# Minibinder design against NTF2-related export protein

The target was NTF2-related export protein from Caenogastropoda.

Target sequence: MAPPEPELKDKAEQADQAAKAFSDLYYEYFDKKRHAIKNLYHDSANLIWNGRAVSGKDAIVKFLEELPTSYTNLSSLDSQPVTESAFEGQTTVVVSTFGLVKYQDNKTQSFYQTFILSSQANVWKIVSDNYRFLEASSGAGT

Starting binder sequence: VDSDDEDIERFLSFIHMLFDAILSGNIKSSLKDLEDKLEEIRRSGMDPSIYKRLKKAFESVKRRAQ

Predicted structure:
């Protein structure tokens, strides 16, 4: 029996709207209320920050709170829902963001960030966070 | 302080519920449950600016599902 909806793209557009809400909340808290960002992370989350691994929610939150005050402008977002497989039928989503960030008095930098979100007790939490600056190869940053 | 914790938890709980409905193809059949949950969250006293974000996300999904 064919489903009533003809295409996956309608679901993808809806998913992008939900993922945008998550991302907007994330960066608002990251920029303005970083102390509360702890509530977005799974207890066992992992962060890779420009190749540095940080394991566990408490360590991640501490690492992020030590970063300077930031201003983030998102340029684009993409989301890819992952079918239930190894996670007991729980929803898993990959959210990728691209944009500009300015840390305090530093130059504005391009960044790319990938979140893996999974539910914990029916609440979405970040289980994996990968963050990279996207550098033009200027060579001035010594 | 604790109110930010509750607001984020409720926000992420709703976003999870919304995402689950999207992926199941059940937005239309879930509208009442989603609207009831959103009203419950509003009554909980969530920060109006955060609630507005949540409501905007729901309305955007609802519009695209019609």
């Amino acid at each position: 029996m064919a489903p009533p909806e003809p295409e996956l793209k309608d679901k993808a557009e809806q998913a992008d709207q939900a993922a945008k809400a998550f991302s907007d909340l994330y960066y608002e808290y990251f920029d303005k209320k970083r102390h509360a960002i702890k509530n977005l992370y799974h207890d066992s989350a992992n962060l890779i920050w420009n190749g540095r691994a940080v394991s566990g929610k408490d360590a991640i939150v501490k690492f992020l709170e030590e970063l300077p005050t930031s201003y983030t402008n998102l340029s684009s977002l993409d989301s890819q829902p992952v079918t239930e497989s190894a996670f007991e039928g729980q929803t898993t989503v990959v959210v990728s963001t691209f944009g500009l960030v300015k840390y305090q008095d530093n130059k504005t930098q391009s960044f790319y960030q990938t979140f893996i979100l999974s539910s914990q007790a029916n609440v979405w939490k970040i289980v994996s966070d990968n963050y990279r600056f996207l550098e033009a190869s200027s060579g001035a940053g010594t | 302080v604790d109110s930010d914790d509750e607001d984020i938890e409720r926000f992420l709980s709703f976003i999870h519920m919304l995402f689950d409905a999207i992926l199941s193809g059940n937005i239309k059949s879930s509208l009442k449950d989603l609207e009831d949950k959103l009203e419950e969250i509003r009554r909980s006293g969530m920060d109006p600016s955060i609630y507005k974000r949540l409501k905007k996300a729901f309305e955007s999904v609802k519009r695209r599902a019609q």

All structures and binding outcomes here were computed, and none was checked by experiment.

## Round 1: Val61→Leu

For the Val61→Leu variant, the predicted binding affinity declined. Valine, in the binder's third helix, had rested against target Gln14, whereas leucine only grazed it. Binder Arg64 picked up contact with Gln14, but binder Phe19 lost target Pro81. The longer side chain apparently fitted this spot less well, and valine stayed.

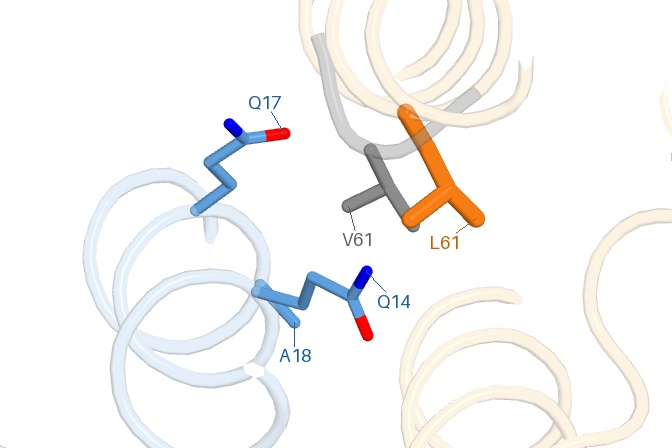
Val61→Leu beside target Gln14, Gln17 and Ala18, with the old side chain in gray, the new one in orange and target residues in blue. Here and below, any dashes link polar atoms that lie close in one sampled model; the text counts only contacts that most of the models share.

## Round 2: Ala57→Lys

When Ala57→Lys was introduced into the parent sequence, predicted binding fell sharply. The third-helix alanine had lain at the edge of contact with target Gln17 and Ala21. The variant could not be placed reliably on the target, so crowding by the long, charged lysine was only a possible explanation. Alanine was kept.

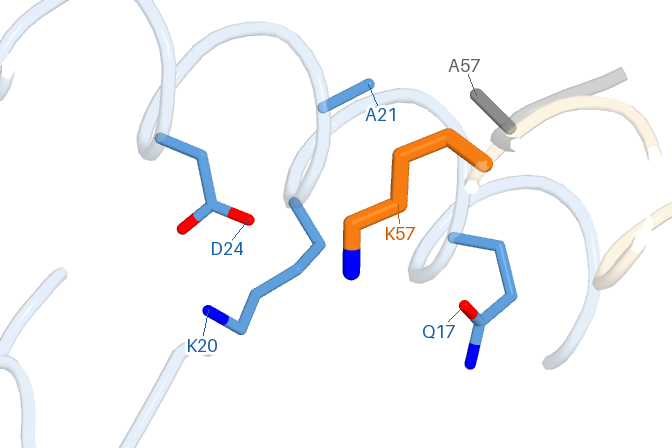
Ala57→Lys with target Gln17, Lys20, Ala21 and Asp24.

## Round 3: Ser60→His

The Ser60→His variant was predicted to bind the target worse and was dropped. Both side chains lay against target Gln17 from the third helix. The variant even added a hydrogen bond from binder Asp4 to target His35 and a salt bridge from binder Arg64 to target Asp10, so the contacts did not explain the decline.

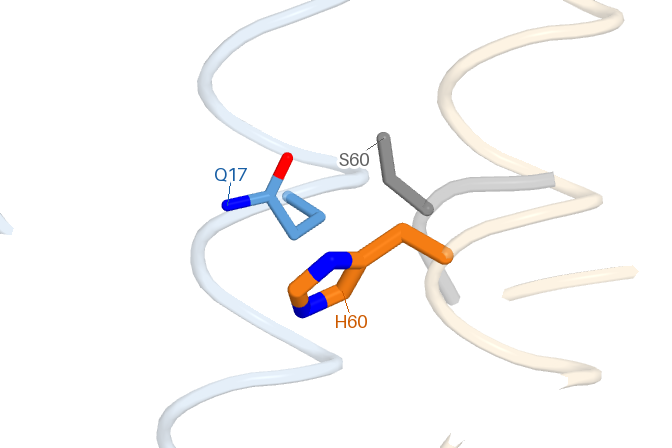
Ser60→His next to target Gln17.

## Round 4: Arg53→Ile

For the Arg53→Ile variant, the predicted affinity improved. Arginine, in the third helix, had formed salt bridges with target Asp24 and Glu28. Isoleucine instead packed against target Ala21 and Asp24, while binder Ile50 gained contact with Glu28. Exposed salt bridges often contribute little because water competes for the charges, so covering this target helix with a compact nonpolar group may have been worth more. The variant became the parent sequence.

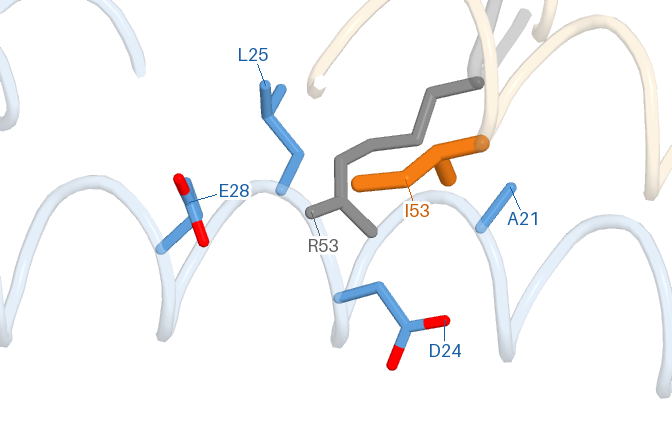
Arg53→Ile with target Ala21, Asp24, Leu25 and Glu28.

## Round 5: Ser13→Tyr

With Ser13→Tyr in the parent sequence, modelled binding held steady. Serine, in the first helix, had scarcely reached target Asn122. Tyrosine lay against it, and binder Leu12 gained contact with target Val123. A ring resting on a polar loop residue apparently added little, and the substitution was not kept.

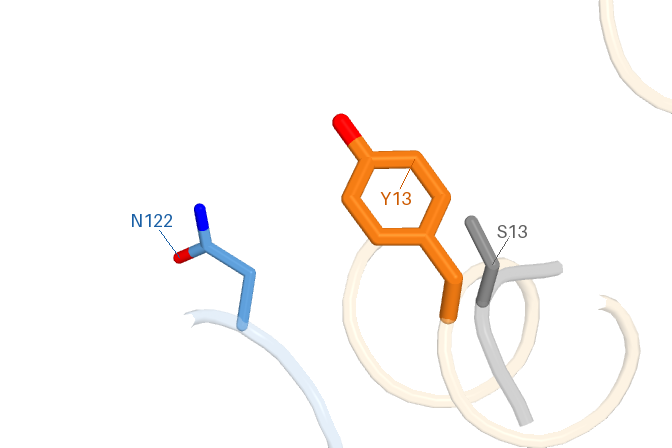
Ser13→Tyr beside target Asn122.

## Round 6: Leu12→Ala

The Leu12→Ala variant was expected to bind far worse. Leucine had reached from the first helix to target Phe22 and Leu40, whereas alanine lost both and only brushed target Val123 and Trp124. The truncation probably left a hydrophobic hollow unfilled, which new contacts at binder His16, Leu18 and Phe19 did not offset. Leucine stayed.

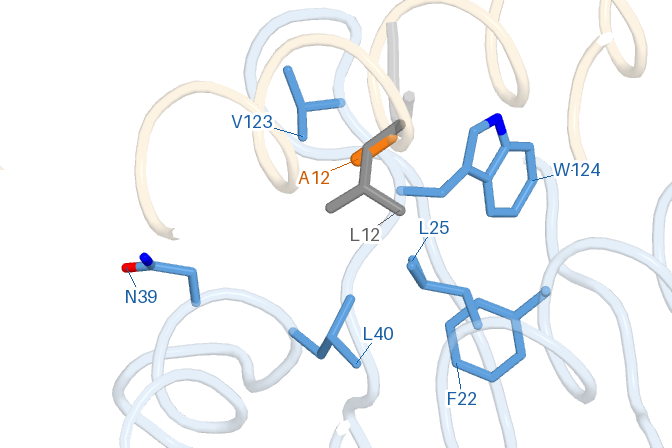
Leu12→Ala among target Phe22, Leu40, Val123 and Trp124.

## Round 7: Gly25→Ala

For the Gly25→Ala variant, the computed affinity was about the same. This binder loop position made only glancing contact with target Lys11 before and after, so the added methyl group seemed to have little to engage. Glycine was retained.

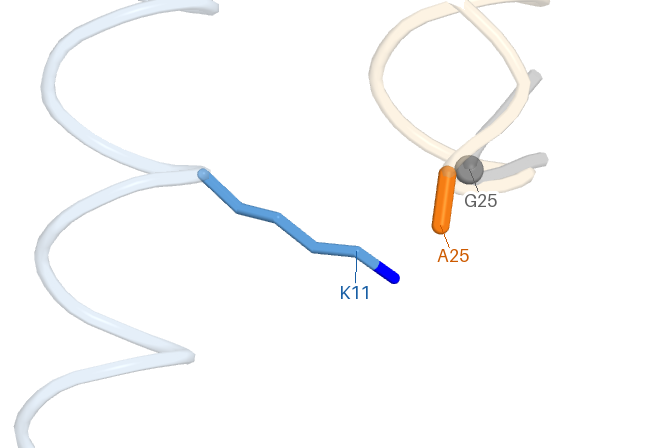
Gly25→Ala near target Lys11.

## Round 8: Ala65→Val

When Ala65→Val was introduced, predicted binding held steady. Near the end of the third helix, neither residue made much contact with target Gln14. Added packing elsewhere, including binder Val61 against target Gln17, brought no clear benefit, and the parent sequence stood.

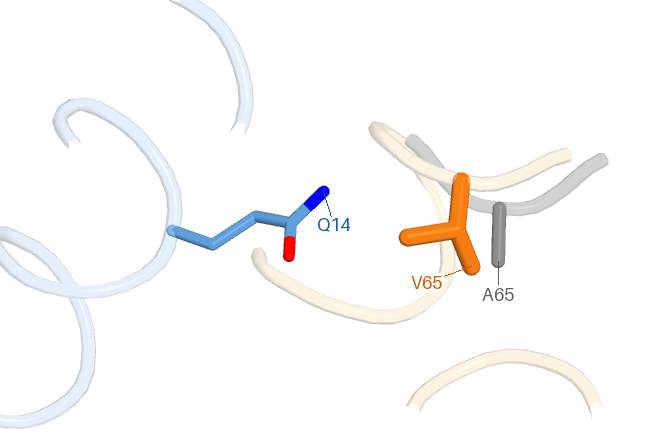
Ala65→Val near target Gln14.

## Round 9: Leu12→Tyr

The Leu12→Tyr variant was predicted to bind much worse and was discarded. Tyrosine kept leucine's contacts with target Phe22 and Leu40, reached target Val123, Trp124 and Lys125, and hydrogen-bonded to the Leu40 backbone. However, binder Ile8 lost target Ala36, and binder Lys56 came close to the like charge of target Lys20. The ring may have been too bulky to let the helix sit properly, despite touching more of the target.

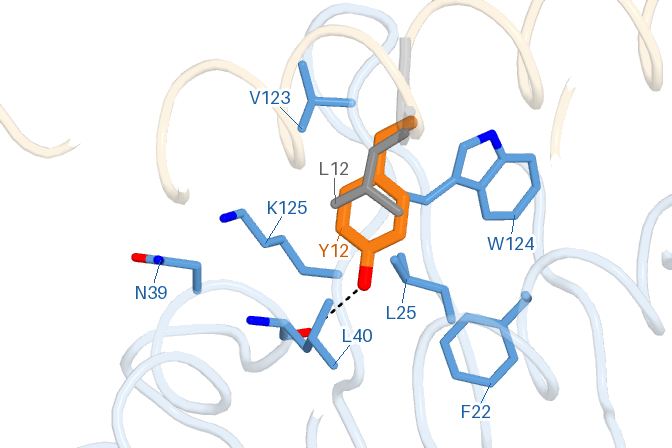
Leu12→Tyr among target Phe22, Leu40, Val123, Trp124 and Lys125.

## Round 10: Leu12→Phe

For the Leu12→Phe variant, the modelled affinity dropped steeply. Phenylalanine retained target Phe22 and Leu40 and added Leu25 and Trp124, while binder Asp4 lost its packing against target Tyr29. Since this ring had no hydroxyl, polarity alone was unlikely to explain the tyrosine result. Together with alanine, the two aromatics suggested a site matched to the size and shape of leucine, which was kept.

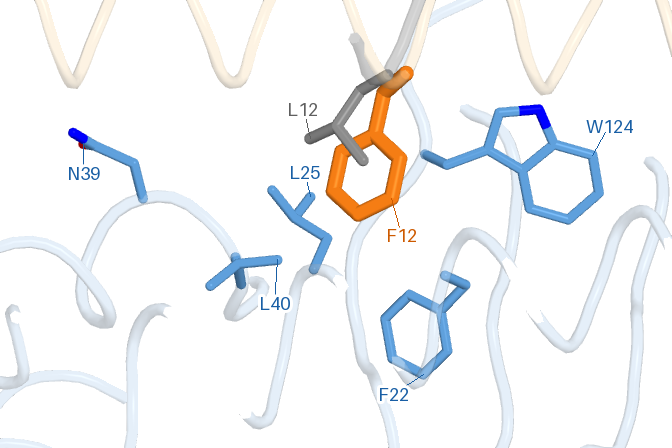
Leu12→Phe among target Phe22, Leu25, Leu40 and Trp124.

## Round 11: Ser60→Ala

Introducing Ser60→Ala left predicted binding essentially unchanged. In the parent sequence, serine both touched target Gln17 and hydrogen-bonded to it, and alanine kept only the packing. The bond therefore seemed dispensable and, given the histidine result, small size may have mattered more. Serine remained.

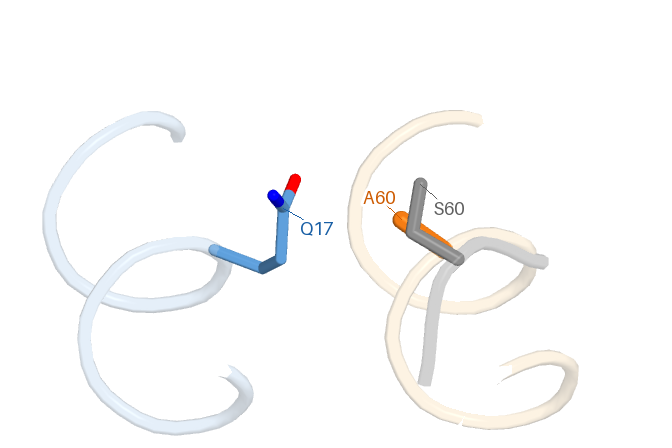
Ser60→Ala next to target Gln17.

## Round 12: Ala57→Gln

The Ala57→Gln variant was expected to bind far worse. Where alanine had only skimmed target Gln17 and Ala21, glutamine pressed against target Lys20 and Ala21. A new salt bridge from binder Asp5 to target Lys38 did not compensate. With both lysine and neutral glutamine faring badly, limited room between the helices was a likelier cause than charge. Alanine stayed.

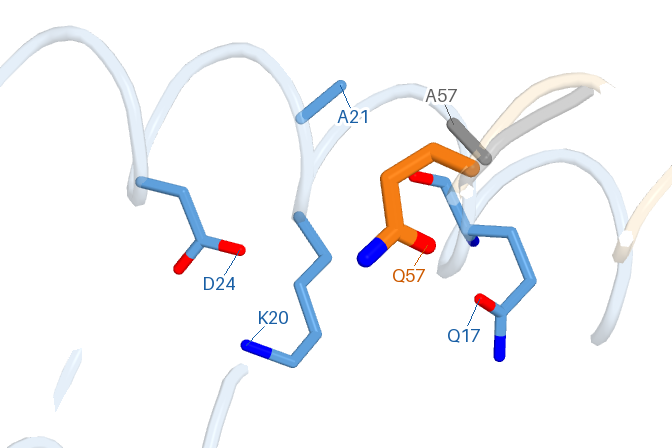
Ala57→Gln with target Gln17, Lys20, Ala21 and Asp24.

## Round 13: Leu18→Tyr

For the Leu18→Tyr variant, the predicted affinity declined. The first-helix leucine had made marginal contact with target Ala18. Tyrosine packed against target Gln17 and Ala18 and hydrogen-bonded to the backbone of target Gln14. Meanwhile, binder Leu23 lost its backbone hydrogen bond to target Lys11, and binder Val61 lost Gln14. Accommodating the ring seemed to cost more than it returned, so leucine was retained.

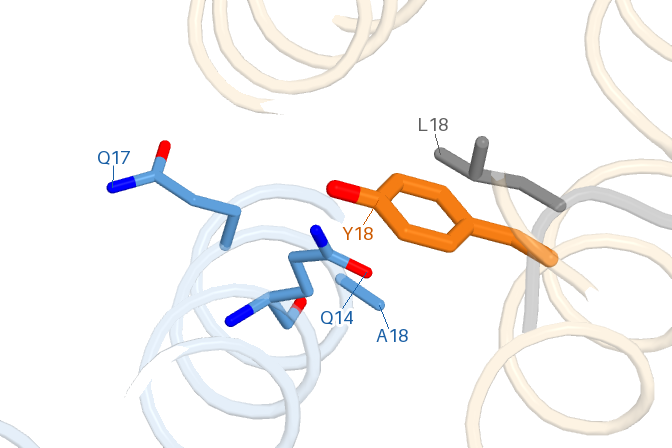
Leu18→Tyr beside target Gln14, Gln17 and Ala18.

## Round 14: His16→Phe

When His16→Phe was introduced, computed binding held steady. Histidine, in the first helix, had lain against target Asn122 and Trp124, while phenylalanine met target Ser119 and Asn122. Exchanging one ring for another looked like an even trade and was not carried forward.

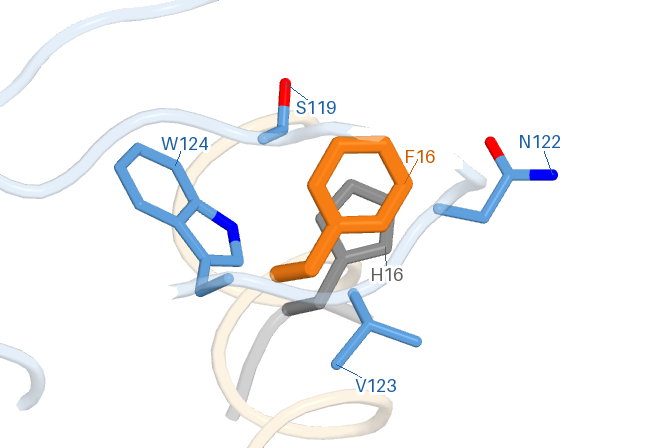
His16→Phe with target Ser119, Asn122, Val123 and Trp124.

## Round 15: Ile27→Leu

The Ile27→Leu variant was predicted to bind about equally well. From the binder's second helix, both isomers hardly reached target Gln14, which probably made their branching unimportant to the interface. Isoleucine was kept.

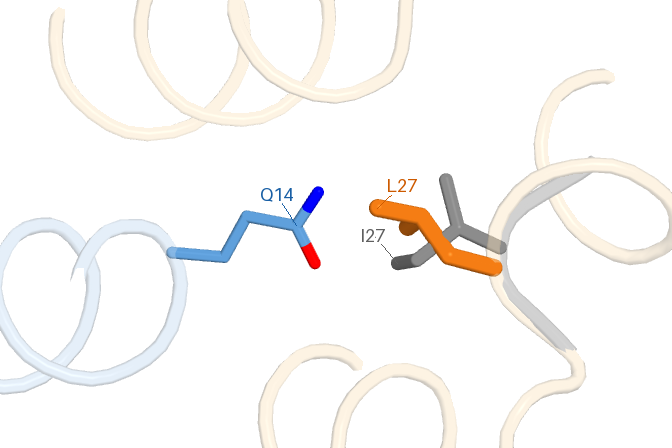
Ile27→Leu near target Gln14.

## Round 16: Arg64→His

For the Arg64→His variant, the modelled affinity showed no clear change. Arginine, late in the third helix, had contacted target Glu13 and Gln14 and formed a salt bridge with Glu13. Histidine kept only the packing against Glu13, suggesting that the bridge contributed little. The parent sequence stood.

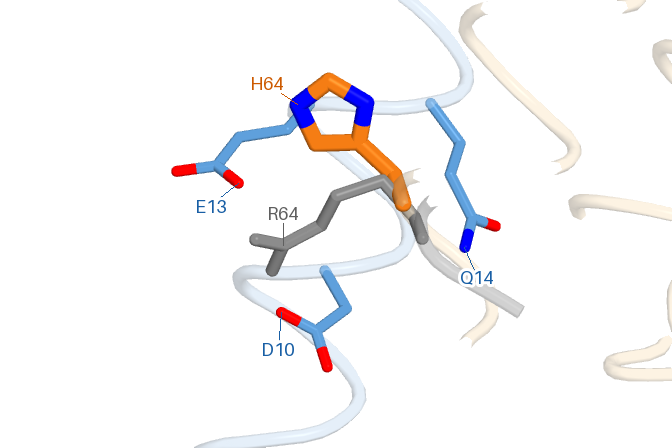
Arg64→His with target Asp10, Glu13 and Gln14.

## Round 17: His16→Ser

When His16→Ser was introduced into the parent sequence, predicted binding improved. Serine gave up histidine's contact with target Asn122, stayed against target Trp124 and hydrogen-bonded to its backbone. Further along the helix, binder Asp4 traded packing against target Tyr29 for a backbone hydrogen bond to it and also bonded to target His35, while binder Asp5 formed a salt bridge with target Lys38. The short polar side chain may have suited the target strand better than either ring and let the helix settle. The variant became the parent sequence.

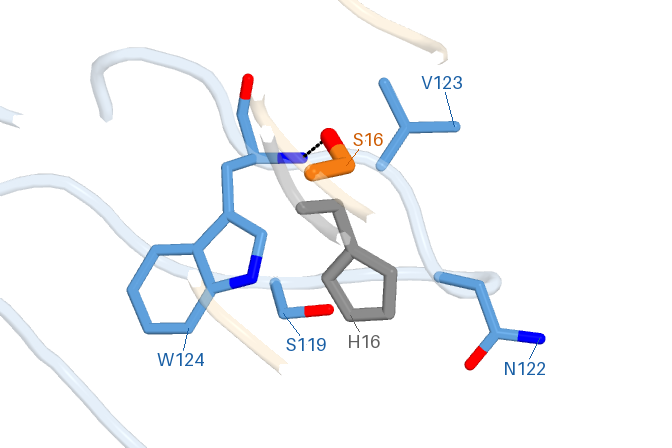
His16→Ser with target Ser119, Asn122, Val123 and Trp124.

## Round 18: Asp20→His

The Asp20→His variant was expected to bind worse. The first-helix aspartate had hydrogen-bonded to target Trp124, whereas histidine found no consistent partner on the target. A carboxylate is a good hydrogen-bond acceptor, and losing it plausibly caused the decline. Aspartate stayed.

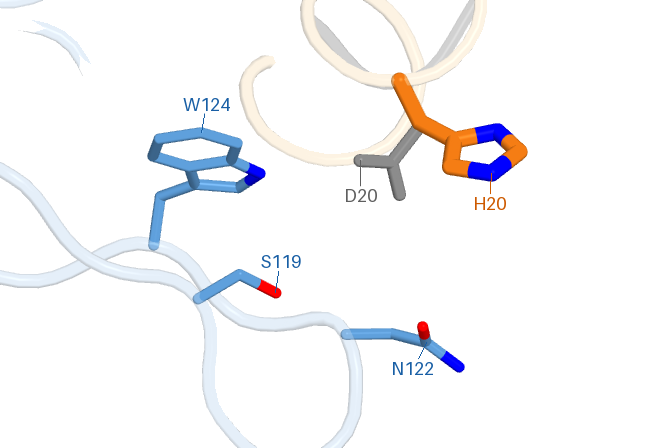
Asp20→His with target Ser119, Asn122 and Trp124.

## Final design

The best design carried Arg53→Ile + His16→Ser. It was predicted to bind far better than the starting binder, with a confidently modelled interface.

Final binder sequence: VDSDDEDIERFLSFISMLFDAILSGNIKSSLKDLEDKLEEIRRSGMDPSIYKILKKAFESVKRRAQ

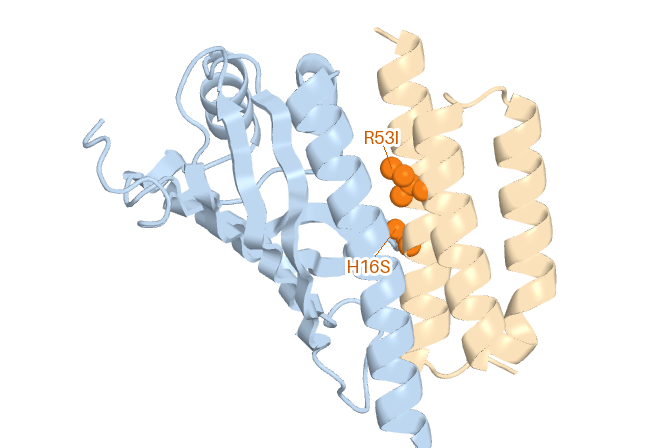
The final complex, with the target in pale blue, the binder in pale orange and the substituted side chains, Ser16 and Ile53, as orange spheres.

## What the predictions favored

The predictions favored a hydrophobic face on the binder's first helix. Leu12, against target Phe22 and Leu40, needed a medium-sized aliphatic side chain, as far as it was tested. Binder Ile8, Phe11, Phe19, Ile22 and Leu23 completed that face but were never varied. Alongside them, a small hydroxyl-bearing residue at position 16 and aspartate at 20 supplied hydrogen bonds to target Trp124. Binder Asp4, Asp5 and Asp47, also unvaried, paired with target Lys33 or Lys38.

On the third helix, the models preferred nonpolar isoleucine at 53 against target Ala21 and Asp24, alanine at 57, a small residue at 60 and valine at 61. Substitutions at binder positions 13, 25, 27, 64 and 65 made little difference.

The changes to avoid, by these predictions, were alanine or aromatics at 12, long side chains at 57, tyrosine at 18, leucine at 61, and histidine at 20 or 60. Larger side chains often touched more of this target without improving predicted binding, so fit appeared to matter more than reach.